Researcher: The target is a DUF1413 domain-containing protein from Bacillota: MPIVKLTLNDEYYEKLKKMAQAEQKSIQDYIRHTIFQIDTIFTPEEAVKRIREENFEIEDEFELPDVYGEDWTIERGPAGVFGKKFFNYVNAHPDLGIKFKDMGKYGRRAVYRIVKKDD

The starting antibody Fv, with heavy (HC) and light (LC) chains each numbered sequentially, is: VH: QVQLVQSGAEVKKPGSSVKVSCKASGGDFSRYVYNWVRQAPGQGLEWMGGIDANRGRTNYAQKFQGRVTITADKSTSTAYMELSSLRSEDTAVYYCARAPLFKPRSLRAFDVWGQGTTVTVSS VL: QSVLTQPPSASGTPGQRVTISCSGSSSNLEDVPVNWYQQLPGTAPKLLIYDDDERPSGVPDRFSGSKSGTSASLAISGLQSEDEADYYCAARDESLKAQVFGGGIKLTVL

Folding the sequences together gives this model.
Amino acid sequence: MPIVKLTLNDEYYEKLKKMAQAEQKSIQDYIRHTIFQIDTIFTPEEAVKRIREENFEIEDEFELPDVYGEDWTIERGPAGVFGKKFFNYVNAHPDLGIKFKDMGKYGRRAVYRIVKKDD
Amino acid sequence: QVQLVQSGAEVKKPGSSVKVSCKASGGDFSRYVYNWVRQAPGQGLEWMGGIDANRGRTNYAQKFQGRVTITADKSTSTAYMELSSLRSEDTAVYYCARAPLFKPRSLRAFDVWGQGTTVTVSS
Amino acid sequence: QSVLTQPPSASGTPGQRVTISCSGSSSNLEDVPVNWYQQLPGTAPKLLIYDDDERPSGVPDRFSGSKSGTSASLAISGLQSEDEADYYCAARDESLKAQVFGGGIKLTVL
């Protein structure tokens, strides 16, 4: 997935930041939405798509930032909201073969495990 | 038993490049990240970058961006680090080290290290 | 400047307990696991402690790790002459998106 880097002076950076904040989007989601009319990539459905693209085996473990890699551009507050949505989504869809394992030592990052799919 | 065996010592002139190899044995090469860490004489450890041997994704320390290239060859279970535009301050021991890829971050410590490769840059 | 700060040296006598410190910040030690590496003279580093306080197989239980806030500690009880080495703390720094090492601490056993 290609990455584009853009250098902005402080004035334009602050304008872009304020425009994105007014719509409750990250700067990158605001750019995607405004230029290409693409909604956020931080949805349970998109996360599952990315998980399928990895070469996971049964019992492998992951955290959401690992699945997104360099695309993990979400701010801390919205990341918590997304994390809860993903947790609820995988619990509601056991056929995905993805189970919550634990919150890790710090209680801030959910760890998920790949399991045998239900038939 | 898991081992990382690195290529031999190198003596290089300023402005040249060096490519160090790291051959893995005793494990599944594709399930690890292979990291490169250097240590100048009398100095501490400095992370340079790493490669996800599963999908070939790389991550480089900002200091080395543009001079370092890390690659992996699944067919030979070998990771490589190439450092270009060498200077005298690049004289160091270069280590490869691996971390598990499909584990939570709390378990991604560098659990196996190569023996190190001494690179000396002098005129 | 090192992102993780360690004193340059420490010393102890055989049989004593020594504590080696590592100071970081909210971007590395507060919510990110710390690992510890031992480097004996003339050798490659070896993983000693991971995930703040876990020991790999083969590491004696006289080595222990702990972390509180942005400060981490490695304790060595029953100090032995073979414990004379350099000790590095390490973590991922989330701001730098990179692995970072402390400057290392030389432990001398007197």
């Amino acid at each position: 997935m290609p990455i584009v880097k853009l250098t902005l002076n402080d004035e334009y950076y602050e304008k872009l930041k304020k425009m994105a904040q007014a719509e409750q989007k990250s700067i990158q989601d605001y750019i995607r939405h405004t230029i290409f009319q693409i909604d956020t990539i931080f949805t349970p459905e998109e996360a599952v798509k990315r998980i399928r693209e990895e070469n996971f085996e049964i019992e492998d473990e992951f955290e959401l930032p690992d699945v997104y890699g360099e695309d993990w551009t979400i701010e801390r507050g919205p990341a918590g909201v997304f994390g809860k949505k993903f947790f609820n989504y995988v619990n509601a869809h056991p056929d995905l073969g993805i189970k919550f394992k634990d919150m890790g030592k710090y209680g801030r990052r959910a760890v998920y495990r790949i399991v045998k799919k239900d038939d | 038993q898991v081992q990382l065996v690195q290529s031999g010592a190198e003596v290089k002139k300023p402005g040249s490049s060096v490519k160090v190899s790291c051959k893995a044995s005793g494990g599944d090469f594709s399930r690890y990240v292979y990291n490169w860490v250097r240590q100048a004489p009398g100095q501490g450890l400095e992370w340079m970058g790493g490669i996800d041997a599963n999908r070939g994704r790389t991550n480089y320390a900002q200091k080395f961006q543009g001079r370092v290239t890390i690659t992996a060859d699944k067919s030979t279970s070998t990771a490589y680090m190439e450092l270009s535009s060498l200077r005298s301050e690049d004289t160091a021991v270069y280590y490869c080290a691996r971390a598990p890829l499909f584990k939570p971050r709390s378990l991604r410590a560098f659990d196996v290290w190569g023996q190190g490769t001494t690179v000396t840059v002098s005129s | 400047q090192s992102v993780l700060t360690q004193p340059p040296s420490a010393s102890g006598t055989p049989g004593q307990r020594v504590t080696i410190s590592c100071s970081g910040s909210s971007s590395n030690l507060e919510d990110v696991p710390v690992n510890w590496y031992q480097q004996l003279p003339g050798t490659a580093p070896k993983l000693l402690i991971y995930d703040d306080d876990e020991r790999p197989s083969g590491v004696p239980d006289r080595f222990s790790g702990s972390k509180s806030g942005t400060s981490a500690s490695l304790a060595i009880s029953g100090l032995q002459s073979e414990d004379e080495a350099d000790y590095y703390c390490a973590a991922r720094d989330e701001s730098l998106k990179a692995q970072v090492f402390g400057g290392g601490i030389k432990l001398t056993v007197l």

Modeller: All the structures and binding outcomes here are computed predictions, not measurements.

Researcher: Does HC P104V do anything to binding at all?

Modeller: Yes, it is predicted to weaken it. HC Pro104 in CDR-H3 rests against target Glu61 and Val111. Valine keeps Val111 but trades Glu61 for Glu63, and HC Arg57 loses its salt bridge to target Glu54. The proline ring may help hold the loop in shape, and it stays.

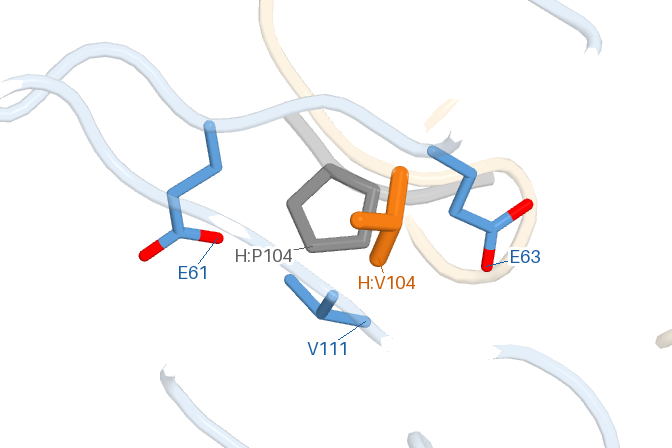
HC P104V, with the old side chain in gray, the new one in orange, and target Glu61, Glu63 and Val111 in blue. Only one of the repeated predictions is pictured each time, with dashes for its possible hydrogen bonds; the discussion ignores those that don't recur across predictions.

Researcher: Hypothetically, would HC L101R make binding worse or better?

Modeller: Neither, by prediction. The CDR-H3 leucine has no lasting contact, while arginine forms a salt bridge with target Glu54. However, HC Asn54 lets go of target Asn55 and HC Phe102 leaves target Phe56, which may cancel the gain. The mutation is not kept.

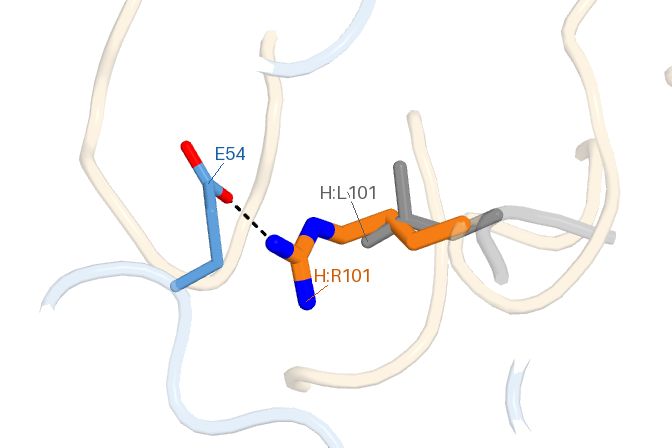
HC L101R beside target Glu54.

Researcher: Does HC N54L+A99P+R108W make the antibody stickier?

Modeller: No, it is predicted to be far less sticky. It removes the side chains behind the hydrogen bond from HC Asn54 in CDR-H2 to target Asn55 and the salt bridge from HC Arg108 in CDR-H3 to target Asp66. HC Ala99 has no stable contact, but proline could distort the base of CDR-H3. The variant has no reliable placement on the target, so the cause is unresolved, and the starting sequence remains the working design.

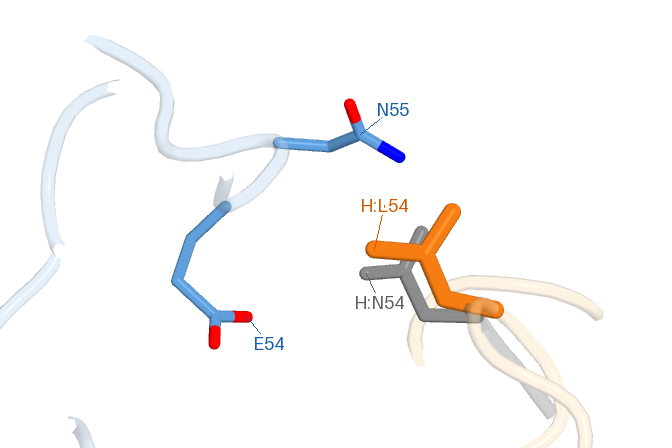
HC N54L, overlaid on the earlier design's pose, with target Glu54 and Asn55.

Researcher: Can you tell me whether LC V32W damages the interface?

Modeller: Binding is expected to hold about level. LC Val32 in CDR-L1 only grazes target Tyr106, whereas tryptophan lies against target Arg109. The new contact brings no clear benefit, so valine stays.

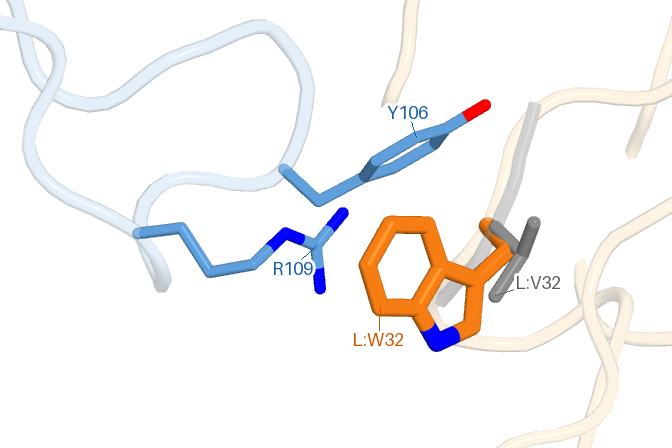
LC V32W with target Tyr106 and Arg109.

Researcher: Does HC K103R+R108W with LC V32T+L96I make it a weaker binder?

Modeller: No, predicted binding is about unchanged. HC Lys103 in CDR-H3 just brushes target Glu61, while arginine packs against it and hydrogen-bonds to the target Glu59 backbone. Against that, HC Trp108 cannot keep the salt bridge to target Asp66, and HC Arg105 loses its own. Neither new LC residue, in CDR-L1 or CDR-L3, engages the target. Gains and losses seem to balance, and nothing carries forward.

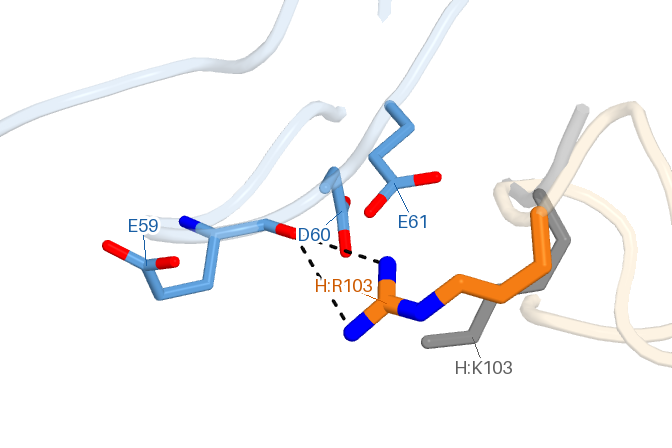
HC K103R with target Glu59, Asp60 and Glu61.

Researcher: Should I expect HC F102N to boost binding?

Modeller: Yes, a boost is predicted. HC Phe102 in CDR-H3 lies against target Asn55, Phe56 and Asp60. Asparagine keeps only the Asp60 contact and the backbone-to-backbone hydrogen bond with target Glu61. Next door, HC Lys103 gains a salt bridge to Glu61, though it also nears the like-charged target Lys101, and HC Arg105 and Arg108 lose their bridges to target Asp66. A smaller, polar residue may suit this acidic stretch, but the contacts do not fully explain the gain. This becomes the working design.

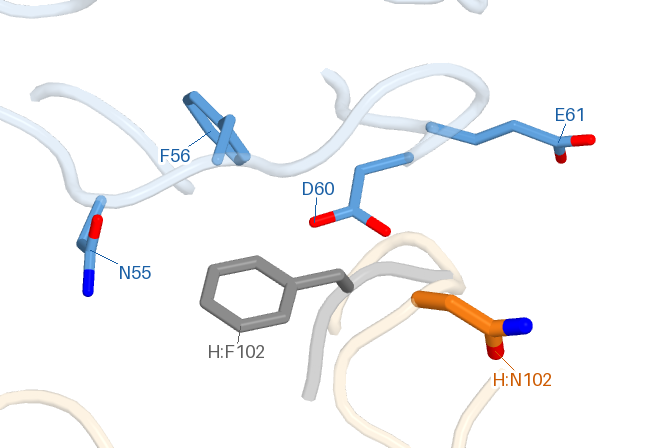
HC F102N with target Asn55, Phe56, Asp60 and Glu61.

Researcher: Does HC K103Y+P104R with LC P33L affect binding at all?

Modeller: Yes, it greatly weakens predicted binding. Tyrosine cannot form the salt bridge that HC Lys103 makes with target Glu61, and arginine replaces a proline nestled against target Glu61, Phe62, Glu63 and Val111. LC Pro33 in CDR-L1 has no regular contact to lose. No trustworthy complex emerges, so the blame cannot be divided, and the set is dropped.

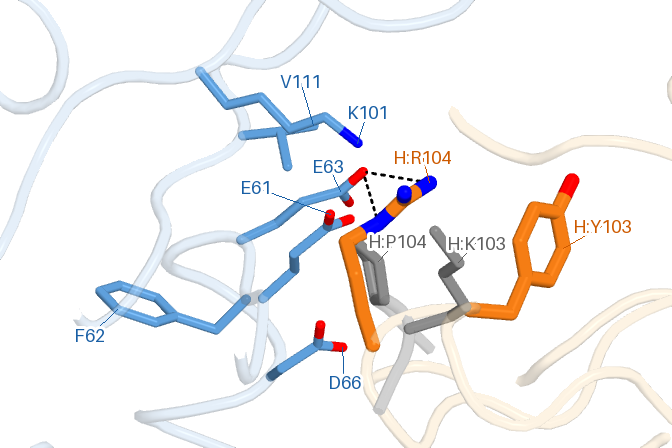
HC K103Y+P104R with target Glu61, Phe62, Glu63, Lys101 and Val111.

Researcher: Would HC K103N+S106Y with LC D52Y make binding worse or better?

Modeller: Far worse, in the prediction. HC Asn103 hardly reaches target Glu61, so that salt bridge goes, and HC Tyr106 loses the serine's hydrogen bond to target Glu63. In CDR-L2, LC Asp52 touches target Lys105 and hydrogen-bonds to target Tyr106, whereas tyrosine only leans on the latter. The antibody also shifts, and HC Arg108 regains target Asp66. The lost polar contacts plausibly outweigh that, and the working design stands.

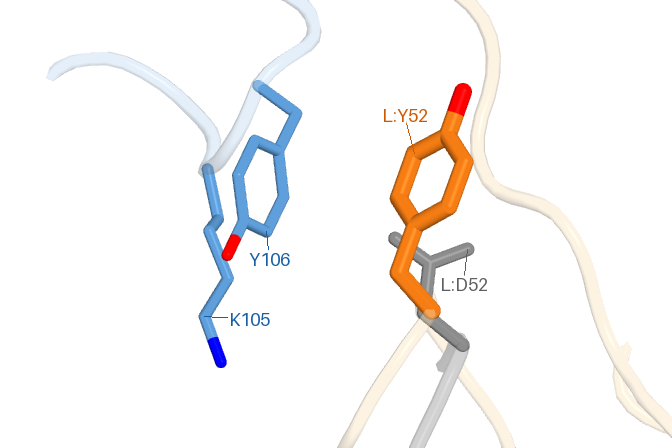
LC D52Y with target Lys105 and Tyr106.

Researcher: Is the antibody stickier with HC P104R+S106G and LC V32T?

Modeller: No, it is modelled as much less sticky. The proline's packing and the serine hydroxyl that bonds to target Glu63 are both removed, while LC Val32 has no firm contact to give up. Losing proline and adding glycine could loosen CDR-H3, but the bound arrangement is too uncertain to show new contacts. These mutations are discarded.

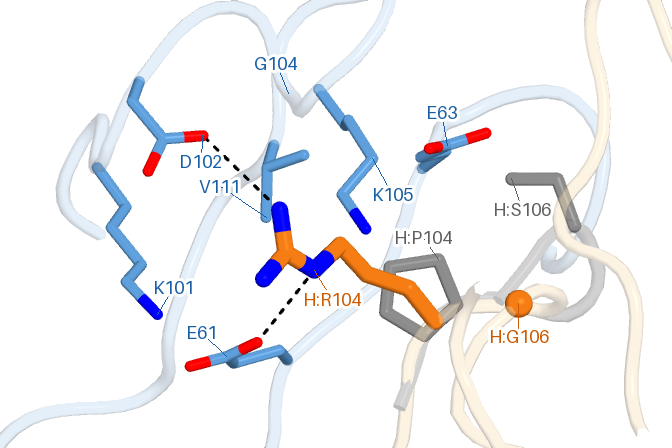
HC P104R+S106G with target residues including Glu61, Glu63, Lys101 and Val111.

Researcher: Can you tell whether HC R31K+P104W with LC S26Q+D53I damages the interface?

Modeller: Yes, binding is expected to suffer badly, and no dependable pose results. HC Arg31 in CDR-H1 forms salt bridges with target Glu57 and Asp60, which lysine might preserve. Isoleucine cannot keep the bridge from LC Asp53 in CDR-L2 to target Lys105, and LC Ser26 in CDR-L1 only skims target Arg76. Tryptophan may be a poor fit in the proline's place, though this step does not isolate it. None is kept.

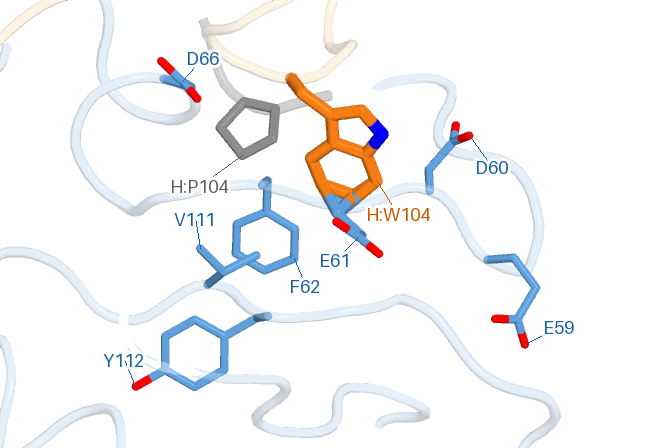
HC P104W with target residues including Glu61, Phe62, Val111 and Tyr112.

Researcher: Does HC R105V+L107S with LC D31W make it a weaker binder?

Modeller: No, a stronger one is predicted. In CDR-H3, HC Val105 still touches target Asp66 and hydrogen-bonds to it through its own backbone, so arginine seems dispensable there. HC position 107 makes no sustained contact either way. In CDR-L1, LC Trp31 exchanges salt bridges with target Arg76 and Arg108 for packing against target Tyr106 and Arg108, whose flat groups can suit an indole ring. In CDR-L3, LC Glu94 and Lys97 gain bridges to target Arg108 and Glu70, respectively. The credit goes to the set, which joins the working design.

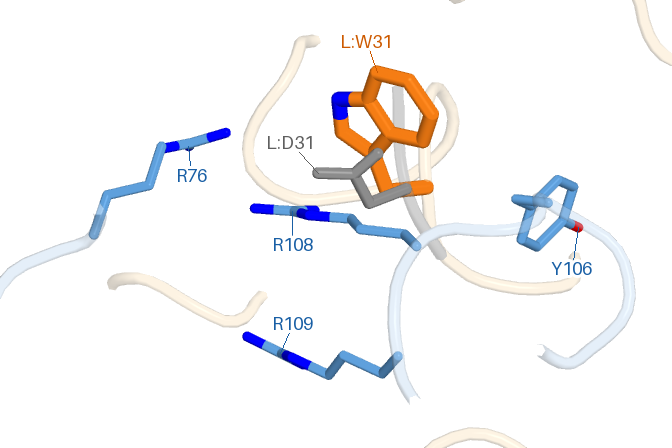
LC D31W with target Arg76, Tyr106, Arg108 and Arg109.

Researcher: Should I expect a boost from HC V105N with LC V32F+E94K?

Modeller: No, expect a steep decline. HC Asn105 keeps the same contacts with target Asp66, and LC Phe32 reaches target Arg109, but LC Trp31 comes away from target Tyr106. LC Glu94 pairs with target Arg108 and Arg109, whereas lysine loses those bridges and sits near target Arg76. Reversing a charge beside this basic patch is the likeliest cause, although it is not tested alone. The working design is unchanged.

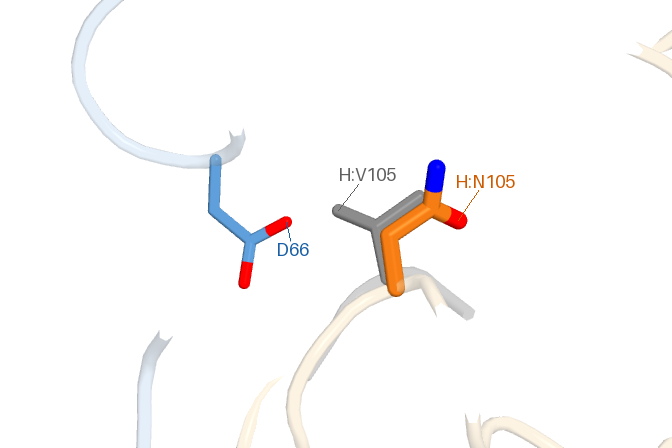
HC V105N with target Asp66.

Researcher: Does HC N54Q+R55N+L101R+A109L do anything to binding?

Modeller: Yes, it is predicted to strengthen it. In CDR-H2, HC Gln54 settles against target Asn55, which the shorter asparagine scarcely reaches in the working design. HC Asn55 hydrogen-bonds to target Glu54 in place of the arginine's salt bridge and backbone contact. HC Arg101 now bonds to that backbone from CDR-H3, while HC Leu109, like the alanine, has no steady partner on the target. LC Asp52 gains a bridge to target Lys105, and LC Lys97 loses its bridge to target Glu70. HC L101R alone is neutral in the starting design, so any benefit from it probably depends on context. The whole set carries forward.

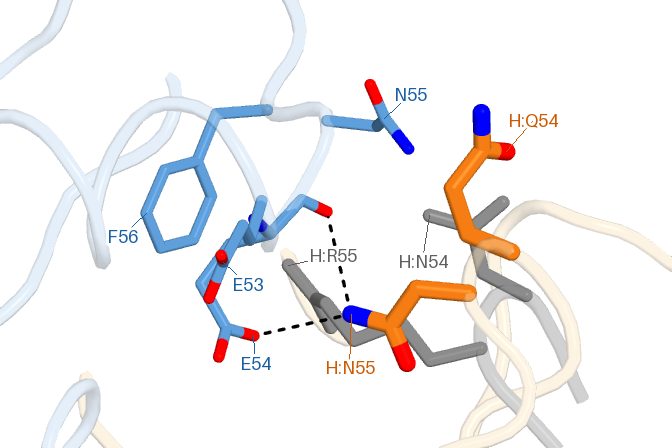
HC N54Q+R55N with target Glu53, Glu54, Asn55 and Phe56.

Researcher: Hypothetically, would LC W31D make binding worse or better?

Modeller: Neither, according to the prediction. Restoring aspartate swaps packing against target Tyr106 and Arg108 for a salt bridge with that arginine. Either chemistry seems to serve, which suggests that tryptophan alone does not explain the earlier gain. LC Trp31 stays.

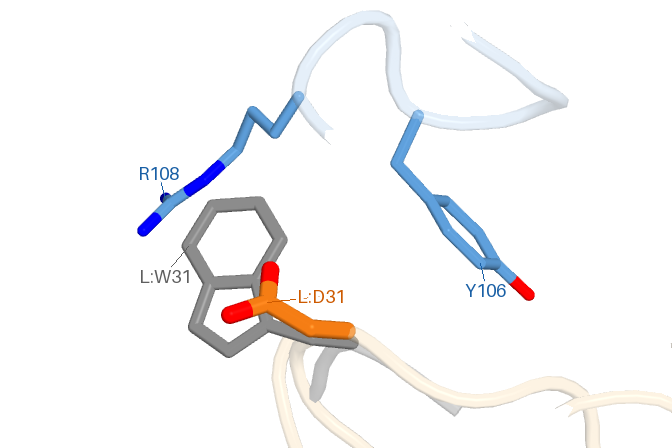
LC W31D with target Tyr106 and Arg108.

Researcher: Which design comes out best overall?

Modeller: The one carrying HC N54Q+R55N+L101R+F102N+R105V+L107S+A109L and LC D31W, which is predicted to bind far better than the start, with a confidently modelled interface: VH: QVQLVQSGAEVKKPGSSVKVSCKASGGDFSRYVYNWVRQAPGQGLEWMGGIDAQNGRTNYAQKFQGRVTITADKSTSTAYMELSSLRSEDTAVYYCARAPRNKPVSSRLFDVWGQGTTVTVSS VL: QSVLTQPPSASGTPGQRVTISCSGSSSNLEWVPVNWYQQLPGTAPKLLIYDDDERPSGVPDRFSGSKSGTSASLAISGLQSEDEADYYCAARDESLKAQVFGGGIKLTVL

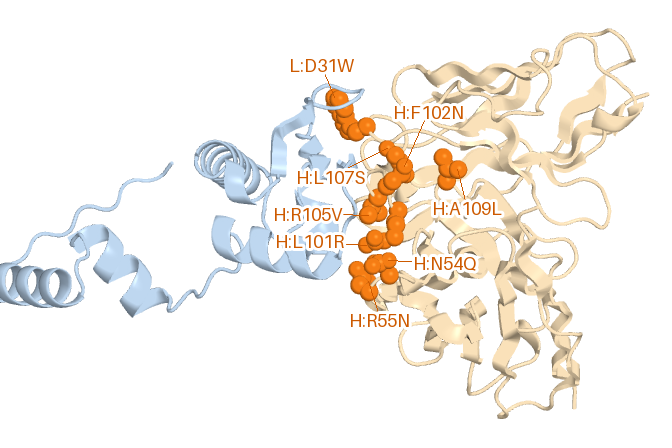
The final complex, with the target in pale blue, the antibody in pale orange and side chains that differ from the start as orange spheres.

Researcher: What does this target want from a binder?

Modeller: The predictions favor a CDR-H3 fitted along the target's acidic stretch from Glu61 to Asp66. That means asparagine over phenylalanine at HC 102, a positive HC Lys103 for target Glu61, a rigid HC Pro104, and a small hydrogen-bonding HC Ser106 for target Glu63. HC Val105 holds target Asp66 without needing a charge. Nearby, they favor HC Arg31 and Arg57 opposite target Asp60 and Glu54, with polar HC Gln54, Asn55 and Arg101 around target Glu54 and Asn55.

The light chain faces a basic surface, where the predictions favor acids: LC Asp51 and Asp52 for target Lys105, and LC Glu94 for target Arg109. LC Asp52 and the framework residue LC Lys67 hydrogen-bond to target Tyr106, and LC position 31 accepts tryptophan or aspartate.

The clearest thing to avoid is replacing HC Pro104, since every variant that does so is predicted to bind worse. With less certainty, because the mutations come in groups, the predictions also disfavor removing the charge at HC 103, replacing HC Ser106, or putting a positive charge at LC 94.